The binder in this run, a 93-residue miniprotein, covers a largely hydrophobic surface on a DUF393 domain-containing protein from the Terrabacteria group. That surface spans strands rich in valine and leucine, a helix bearing phenylalanines, and a loop with neighboring tryptophans. All the structures and binding outcomes here come from computation, and none has been measured.

Target: MGAAGTRGAATEWMQREPFEAFLHARTRPGGRDDQAGTVLLWRSRDGLTQHAAVTLGGGWALHKAAQTWWTPRVVLPTPRLIRVSRSVGWWLSRRQLR

Starting binder: MFYSFRDLVDAALDARERGYTQRQLRRAYIRSFRRTARIYKFGRRNMGRREFRRFARRFRGFVREEWGDYDRYRDPDDYDPDDDVLLRLINND

In silico complex, binder last:
Amino acid sequence: MGAAGTRGAATEWMQREPFEAFLHARTRPGGRDDQAGTVLLWRSRDGLTQHAAVTLGGGWALHKAAQTWWTPRVVLPTPRLIRVSRSVGWWLSRRQLR
Amino acid sequence: MFYSFRDLVDAALDARERGYTQRQLRRAYIRSFRRTARIYKFGRRNMGRREFRRFARRFRGFVREEWGDYDRYRDPDDYDPDDDVLLRLINND
Repeated sequence: MGAAGTRGAATEWMQREPFEAFLHARTRPGGRDDQAGTVLLWRSRDGLTQHAAVTLGGGWALHKAAQTWWTPRVVLPTPRLIRVSRSVGWWLSRRQLR
Repeated sequence: MFYSFRDLVDAALDARERGYTQRQLRRAYIRSFRRTARIYKFGRRNMGRREFRRFARRFRGFVREEWGDYDRYRDPDDYDPDDDVLLRLINND
């Protein structure tokens, strides 16, 4: 029941070709949750990215849970960020920023 | 107003280059959470009644869910009146 449940806005900013082109060009698979520069990606089965966050090192991460104007960018512990970002049908994977 | 993933990437690259300490990151968390009080006050002053009621319900849910972890990370010596705004919000309806 977290802010990550705000659906339409998050989907829009994660659309398609520019975001996927960035992932292809500027990341590679893997990454540790406790280092800075890991991208946490939640994708649905159809391959669409539903949410993304970045790690800042030391067990901390940053995301904007929804695209609504009132949803701030928030730094929080990585395990908490992962927990509040869960949704049925979403799969978490990791990419490291080049 | 929409936010791009690029701003998050820039923050992560900066963190990798500079190497933030635990204290710096914990303070960033505290500041980001406290900022929500200012957003709530802005909404109360500037939104129409129906829009604010919907916003406030969702906003209160967000703060209530996150408060327990936030409260454990904030320092008792680091008092800020924004914490009181948020606490009243989740306790009073």

The binder's first helix lies across target F19, F22, V54 and L97. Its second runs from target W60 past V75 to the loop carrying W69 and W70, and its third reaches target W70 and R80. Each candidate adds swaps chosen by a script to the baseline, the leading design at that point, and is compared with it. Swaps always refer to binder residues.

## Candidate 1: A15L and Y73F

Would a variant with A15L and Y73F be preferred over the baseline for engaging the target?

Prediction: No, the baseline binds far better.

In the baseline, A15 in the first helix rests against target L56, and the loop residue Y73 lies against target W60 and P77. The variant cannot be placed reliably on the target, so there are no new contacts to read. Leucine may crowd a spot suited to alanine, or the tyrosine hydroxyl may matter; the pair leaves this open.

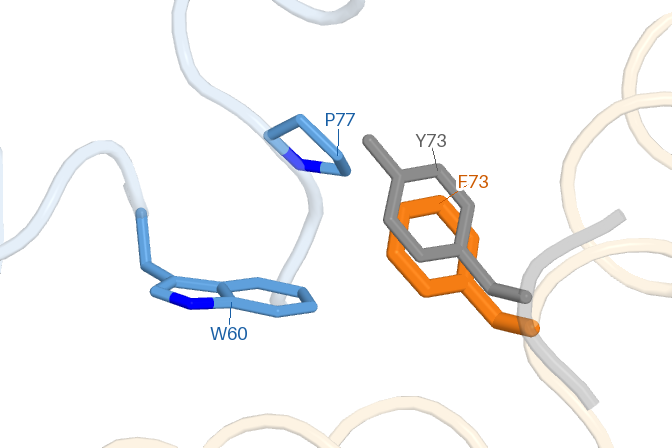
Binder Y73F near target W60 and P77, with the old side chain gray, the new one orange and target residues blue. Each close-up shows one of several predicted models, with close polar atoms joined by dashes; the text goes by what most predictions agree on, which may be fewer bonds.

## Candidate 2: A28L and D80S

What happens to binding when the binder carries A28L and D80S?

Prediction: Binding probably stays level.

A28 in the second helix sits against target V75, which the larger leucine only grazes. Binder position 80, in a loop, makes no lasting contact as aspartate or serine. Neither swap adds much to the interface.

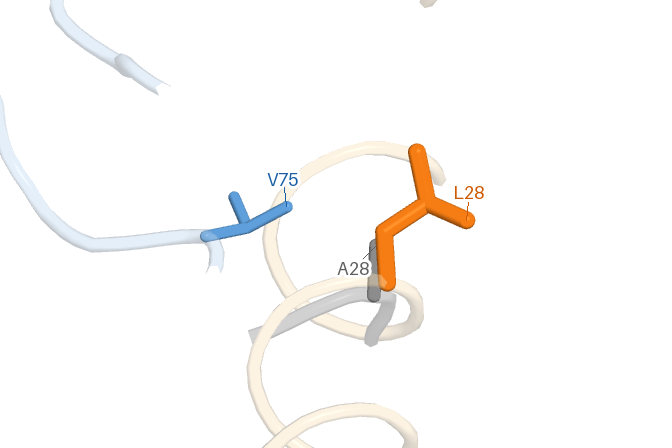
Binder A28L beside target V75.

## Candidate 3: L25M

Is the design a worse binder than the baseline after L25M?

Prediction: No, it binds about the same.

In the second helix, methionine covers target L56 and W60 just as leucine does, suggesting that either greasy side chain suits this patch. Elsewhere, binder E66 settles against target R80, while binder F59 leaves target W70.

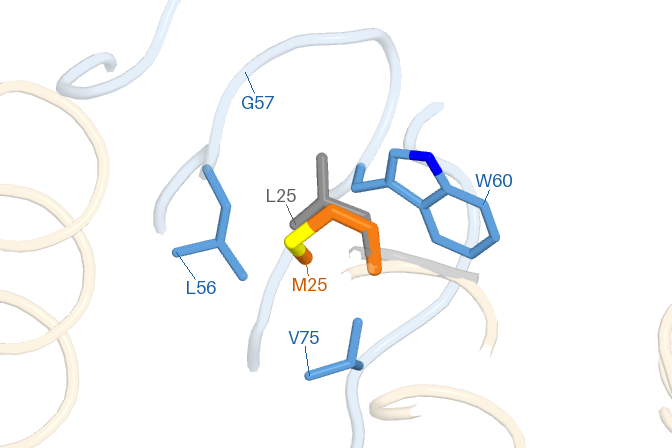
Binder L25M with target L56, G57, W60 and V75.

## Candidate 4: I39N

Is the I39N variant predicted to be the better binder?

Prediction: No, the two are comparable.

I39 in the second helix leans on target W70 and P72. Asparagine instead meets target W69 and W70 and hydrogen-bonds to the W70 backbone. That bond may make up for the lost hydrophobic contact.

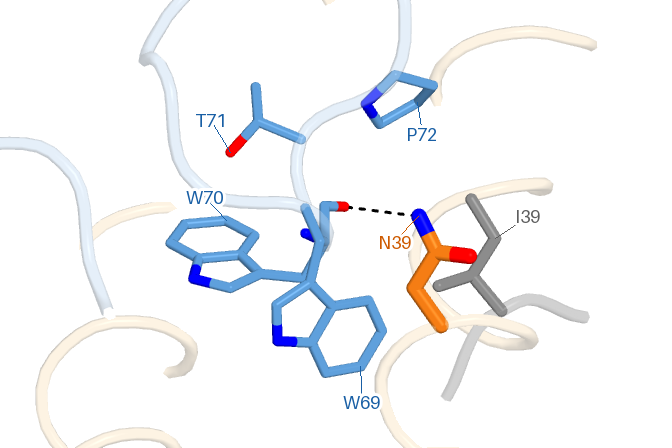
Binder I39N with target W69, W70, T71 and P72.

## Candidate 5: F2T

What is the expected outcome of F2T?

Prediction: Binding is probably unchanged.

At the start of the first helix, neither residue holds on to the target in this comparison, so losing the ring seems to cost little. Target W70 gains binder M47 as a neighbor and loses binder F59.

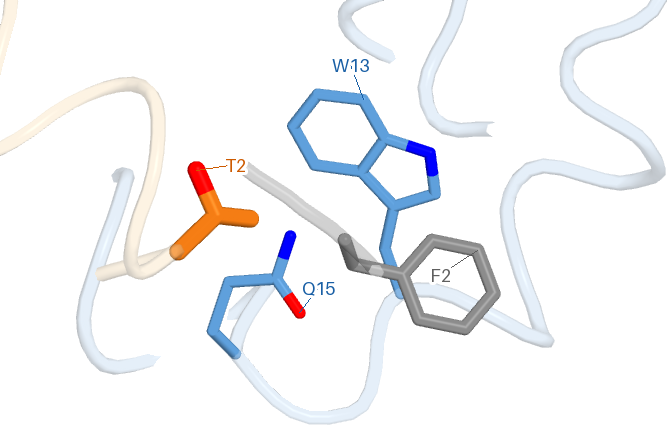
Binder F2T near target W13 and Q15, with the old binder overlaid on the new pose.

## Candidate 6: M1N and E66Q

True or false: M1N with E66Q would boost affinity for the target.

Prediction: True, affinity goes up.

M1, at the binder's tip, brushes target Q67, and asparagine brushes both Q67 and W13. In the third helix, E66 forms a salt bridge with target R80, whereas neutral glutamine finds no regular partner. Binder F62, meanwhile, comes to rest on target W70.

That aromatic contact may help, but these changes do not clearly explain the gain, and neither swap can take the credit alone. Both are carried into the new baseline.

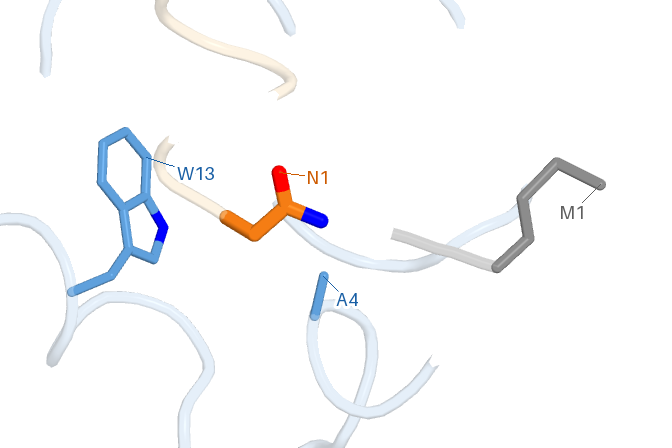
Binder M1N near target A4 and W13, with the old binder overlaid on the new pose.

## Candidate 7: S4D and L8M

Would S4D with L8M be preferred over the new baseline?

Prediction: No, neither design binds better.

Both positions lie in the first helix. S4 has no stable contact, and aspartate only skims the positively charged target residues K64 and R73. Methionine keeps L8's contacts with target V54, L62 and R73 and adds H63, apparently too little to matter.

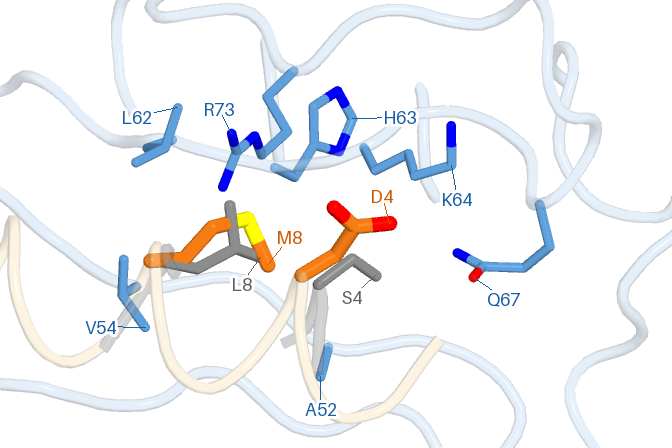
Binder S4D and L8M with target residues including V54, L62, H63, K64 and R73.

## Candidate 8: G43A and F62Y

What happens to binding with G43A and F62Y?

Prediction: It probably holds steady.

G43 in the second helix stays clear of the target, while alanine just reaches target W69. In the third helix, F62 covers target W70, T71 and P72; the more polar tyrosine keeps only W70. Binder F2 also loses a contact it makes with target W13 in this baseline. The pair seems to tolerate these losses.

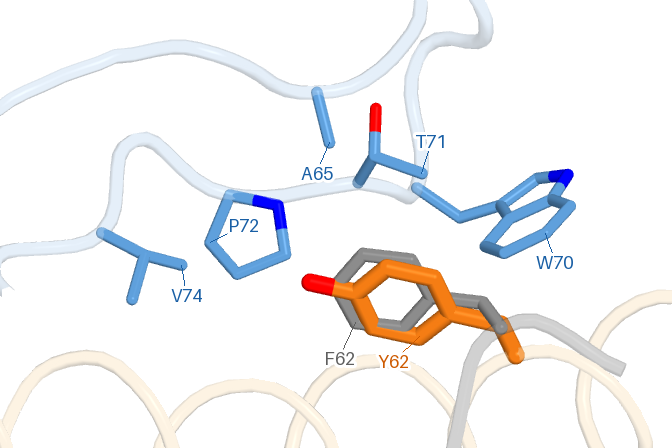
Binder F62Y with target A65, W70, T71, P72 and V74.

## Candidate 9: L8M

Does L8M alone make a worse binder than the baseline?

Prediction: No, binding is about the same.

Methionine retains target L62 and R73, this time trading V54 for H63. As at binder position 25, it looks like a workable substitute for leucine, being hydrophobic and similar in size.

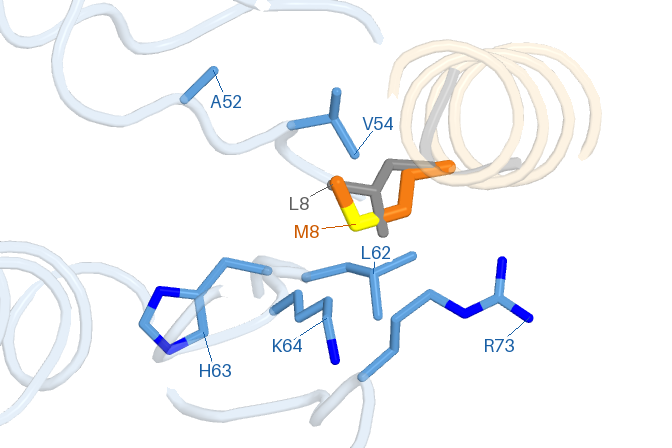
Binder L8M with target residues including V54, L62, H63 and R73.

## Candidate 10: A28L

Is A28L alone predicted to give the better binder?

Prediction: No, it is comparable to the baseline.

Here leucine sits against target V75, as alanine does. There seems to be room for the extra bulk, but it finds no new partner.

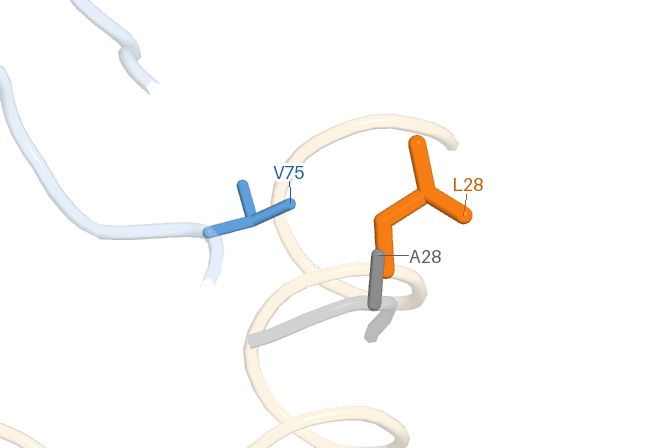
Binder A28L next to target V75.

## Candidate 11: S4D

What is the expected outcome of S4D alone?

Prediction: Probably no change in binding.

Unlike serine, aspartate lies against target K64. The charges are complementary, but no salt bridge appears, and charged groups often gain little by leaving water for a loose encounter.

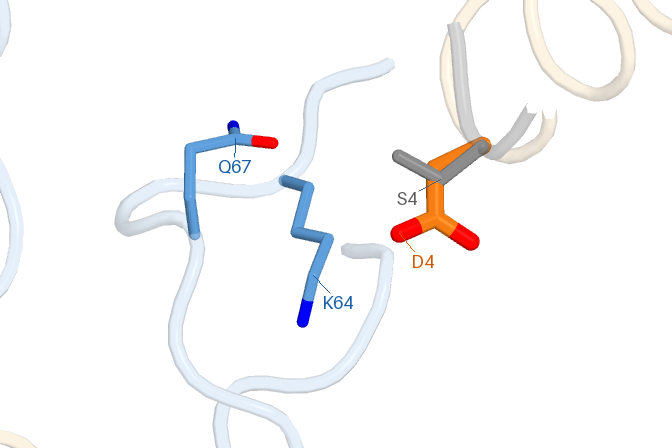
Binder S4D near target K64 and Q67.

## Candidate 12: I90L

True or false: I90L would raise affinity for the target.

Prediction: False, affinity stays level.

This position is in the binder's fourth helix, away from the interface. Neither isoleucine nor its isomer leucine engages the target.

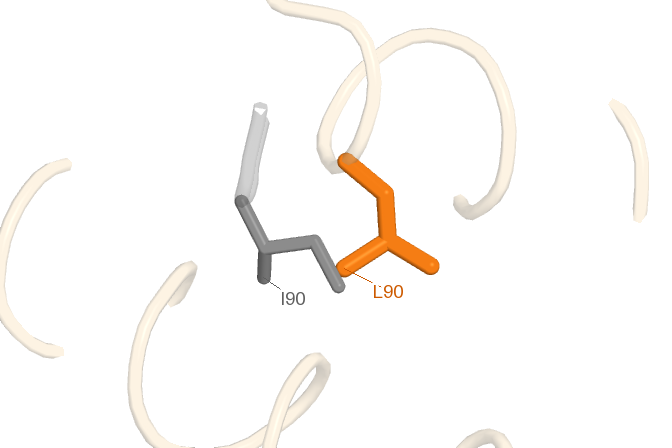
Binder I90L, with no target residue near enough to draw.

## Candidate 13: R6E

Would the R6E variant be preferred over the baseline?

Prediction: No, neither has the edge.

R6 in the first helix lies against target F22 but brings its positive charge close to target R26. Glutamate removes both the clash of charges and the contact, which may cancel out. Nearby, binder F5 picks up target A53 and V54, and binder F2 loses target W13.

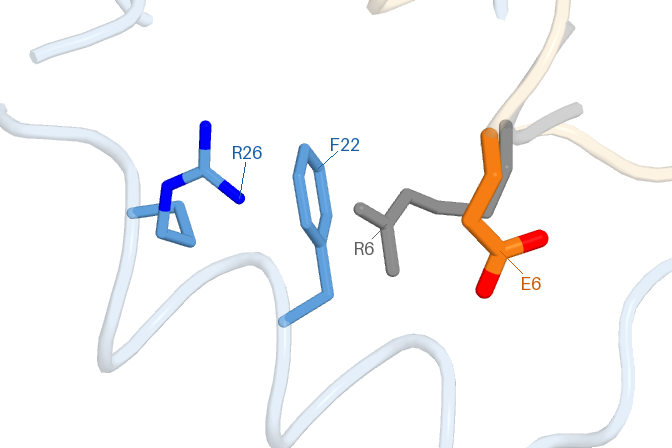
Binder R6E with target F22 and R26.

## Candidate 14: F5L and Q22I

What happens to binding with F5L and Q22I?

Prediction: It probably deteriorates.

F5 in the first helix nestles among target W13, F19, F22, V39 and A52; the smaller leucine reaches only F19 and F22. Q22 in the second helix hydrogen-bonds to target W60 and the G58 backbone. Isoleucine's side chain cannot do so, and it merely skims them. Binder F2 and R6 also pull away from the target.

A less filled pocket and lost hydrogen bonds are both plausible causes, and this pair cannot separate them.

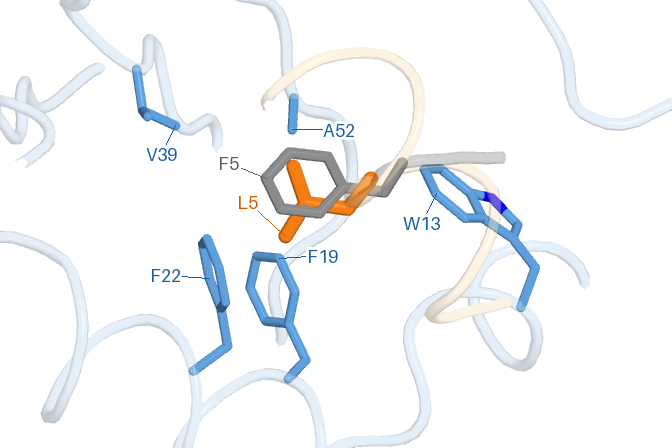
Binder F5L with target W13, F19, F22, V39 and A52.

## Candidate 15: A15V and L25R

Is the design a worse binder after A15V and L25R?

Prediction: Yes, it binds far worse.

Valine keeps A15's contact with target L56. Arginine keeps L25's contacts with target L56 and W60, adds G57, and hydrogen-bonds to the backbone of L56 and G57. Binder F5 and Q22 gain contacts, while F2, R6 and L8 lose some, including L8's with target V54.

The new bonds may not repay the cost of putting a charge on a greasy patch. Alternatively, binder position 15 may lack room, since candidate 1 also enlarges it. Neither swap is tested alone.

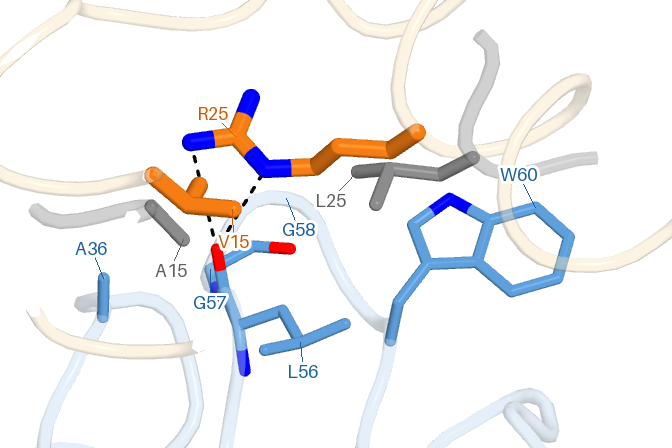
Binder A15V and L25R with target A36, L56, G57, G58 and W60.

## Candidate 16: R26Q

Is the R26Q variant predicted to bind better?

Prediction: No, it binds comparably.

Binder R26 in the second helix lies along target W60, and glutamine does likewise. The contact appears not to need a positive charge.

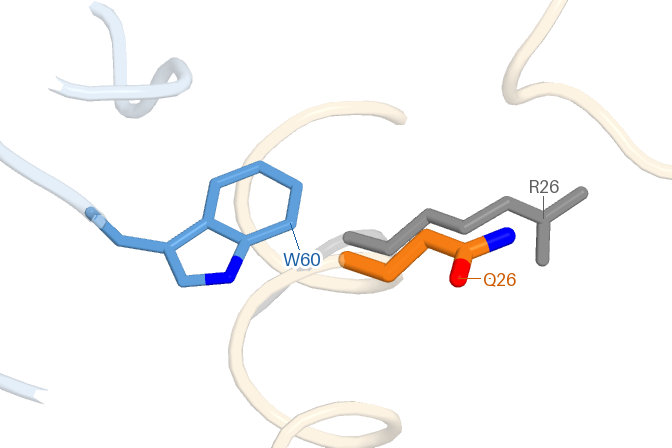
Binder R26Q beside target W60.

## Candidate 17: W67F

What is the expected outcome of W67F?

Prediction: Probably much improved binding.

W67, in the loop after the third helix, has no consistent contact with the target, whereas phenylalanine settles against target V74. Its neighbors gain too: binder F62 reaches target A65, binder E65 meets target V84, and binder Q66 hydrogen-bonds to target H63. Binder F2 and F5 lose target W13, and binder T36 loses target P72.

The smaller, wholly nonpolar ring may fit where tryptophan cannot, letting this stretch sit closer. The swap is kept.

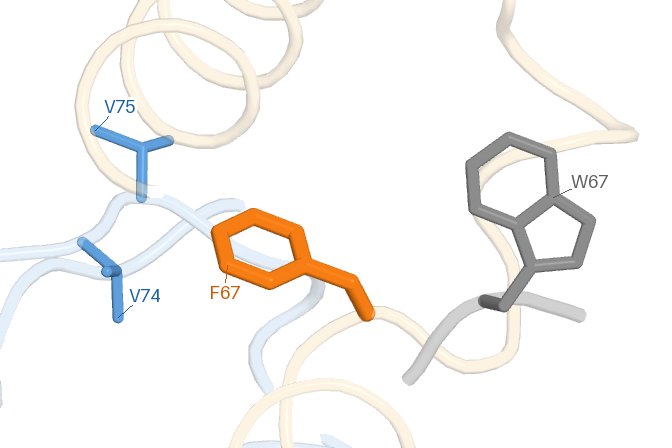
Binder W67F with target V74 and V75, with the old binder overlaid on the new pose.

## What this target wants

The best design overall carries M1N, E66Q and W67F. It is predicted to bind far better than the starting binder, with a confidently modelled interface.

Final binder: NFYSFRDLVDAALDARERGYTQRQLRRAYIRSFRRTARIYKFGRRNMGRREFRRFARRFRGFVREQFGDYDRYRDPDDYDPDDDVLLRLINND

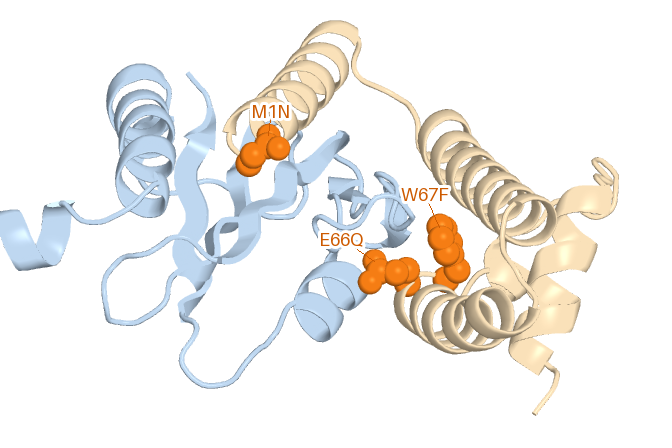
The final complex, with the target pale blue, the binder pale orange and the changed side chains as orange spheres.

The predictions favor broad hydrophobic coverage. Binder F5 fills the pocket around target F19 and F22, with L8, V9, A12 and L13 continuing across target V54, L62 and L97. Binder L25, Y29 and Y73 surround target W60, while F42, F55, F59 and F62 meet the target's W69 and W70 loop. The clearest single lesson is phenylalanine over tryptophan at binder position 67, against target V74.

Polar contacts complete the modelled interface: binder R16 bonds to the backbone of target L97 and R98, binder Q22 to target G58 and W60, and binder D69 forms a salt bridge with target R80. The favored design also has asparagine at position 1 and glutamine at 66, although their benefit is seen only together. Binder positions 8 and 25 accept leucine or methionine, 28 takes alanine or leucine, and 39 tolerates an asparagine that bonds to the target backbone.

The predictions argue against enlarging binder A15, putting arginine at 25, shrinking F5, making Q22 hydrophobic or removing the hydroxyl of Y73. Each warning comes from paired swaps, so some of these changes may be harmless alone.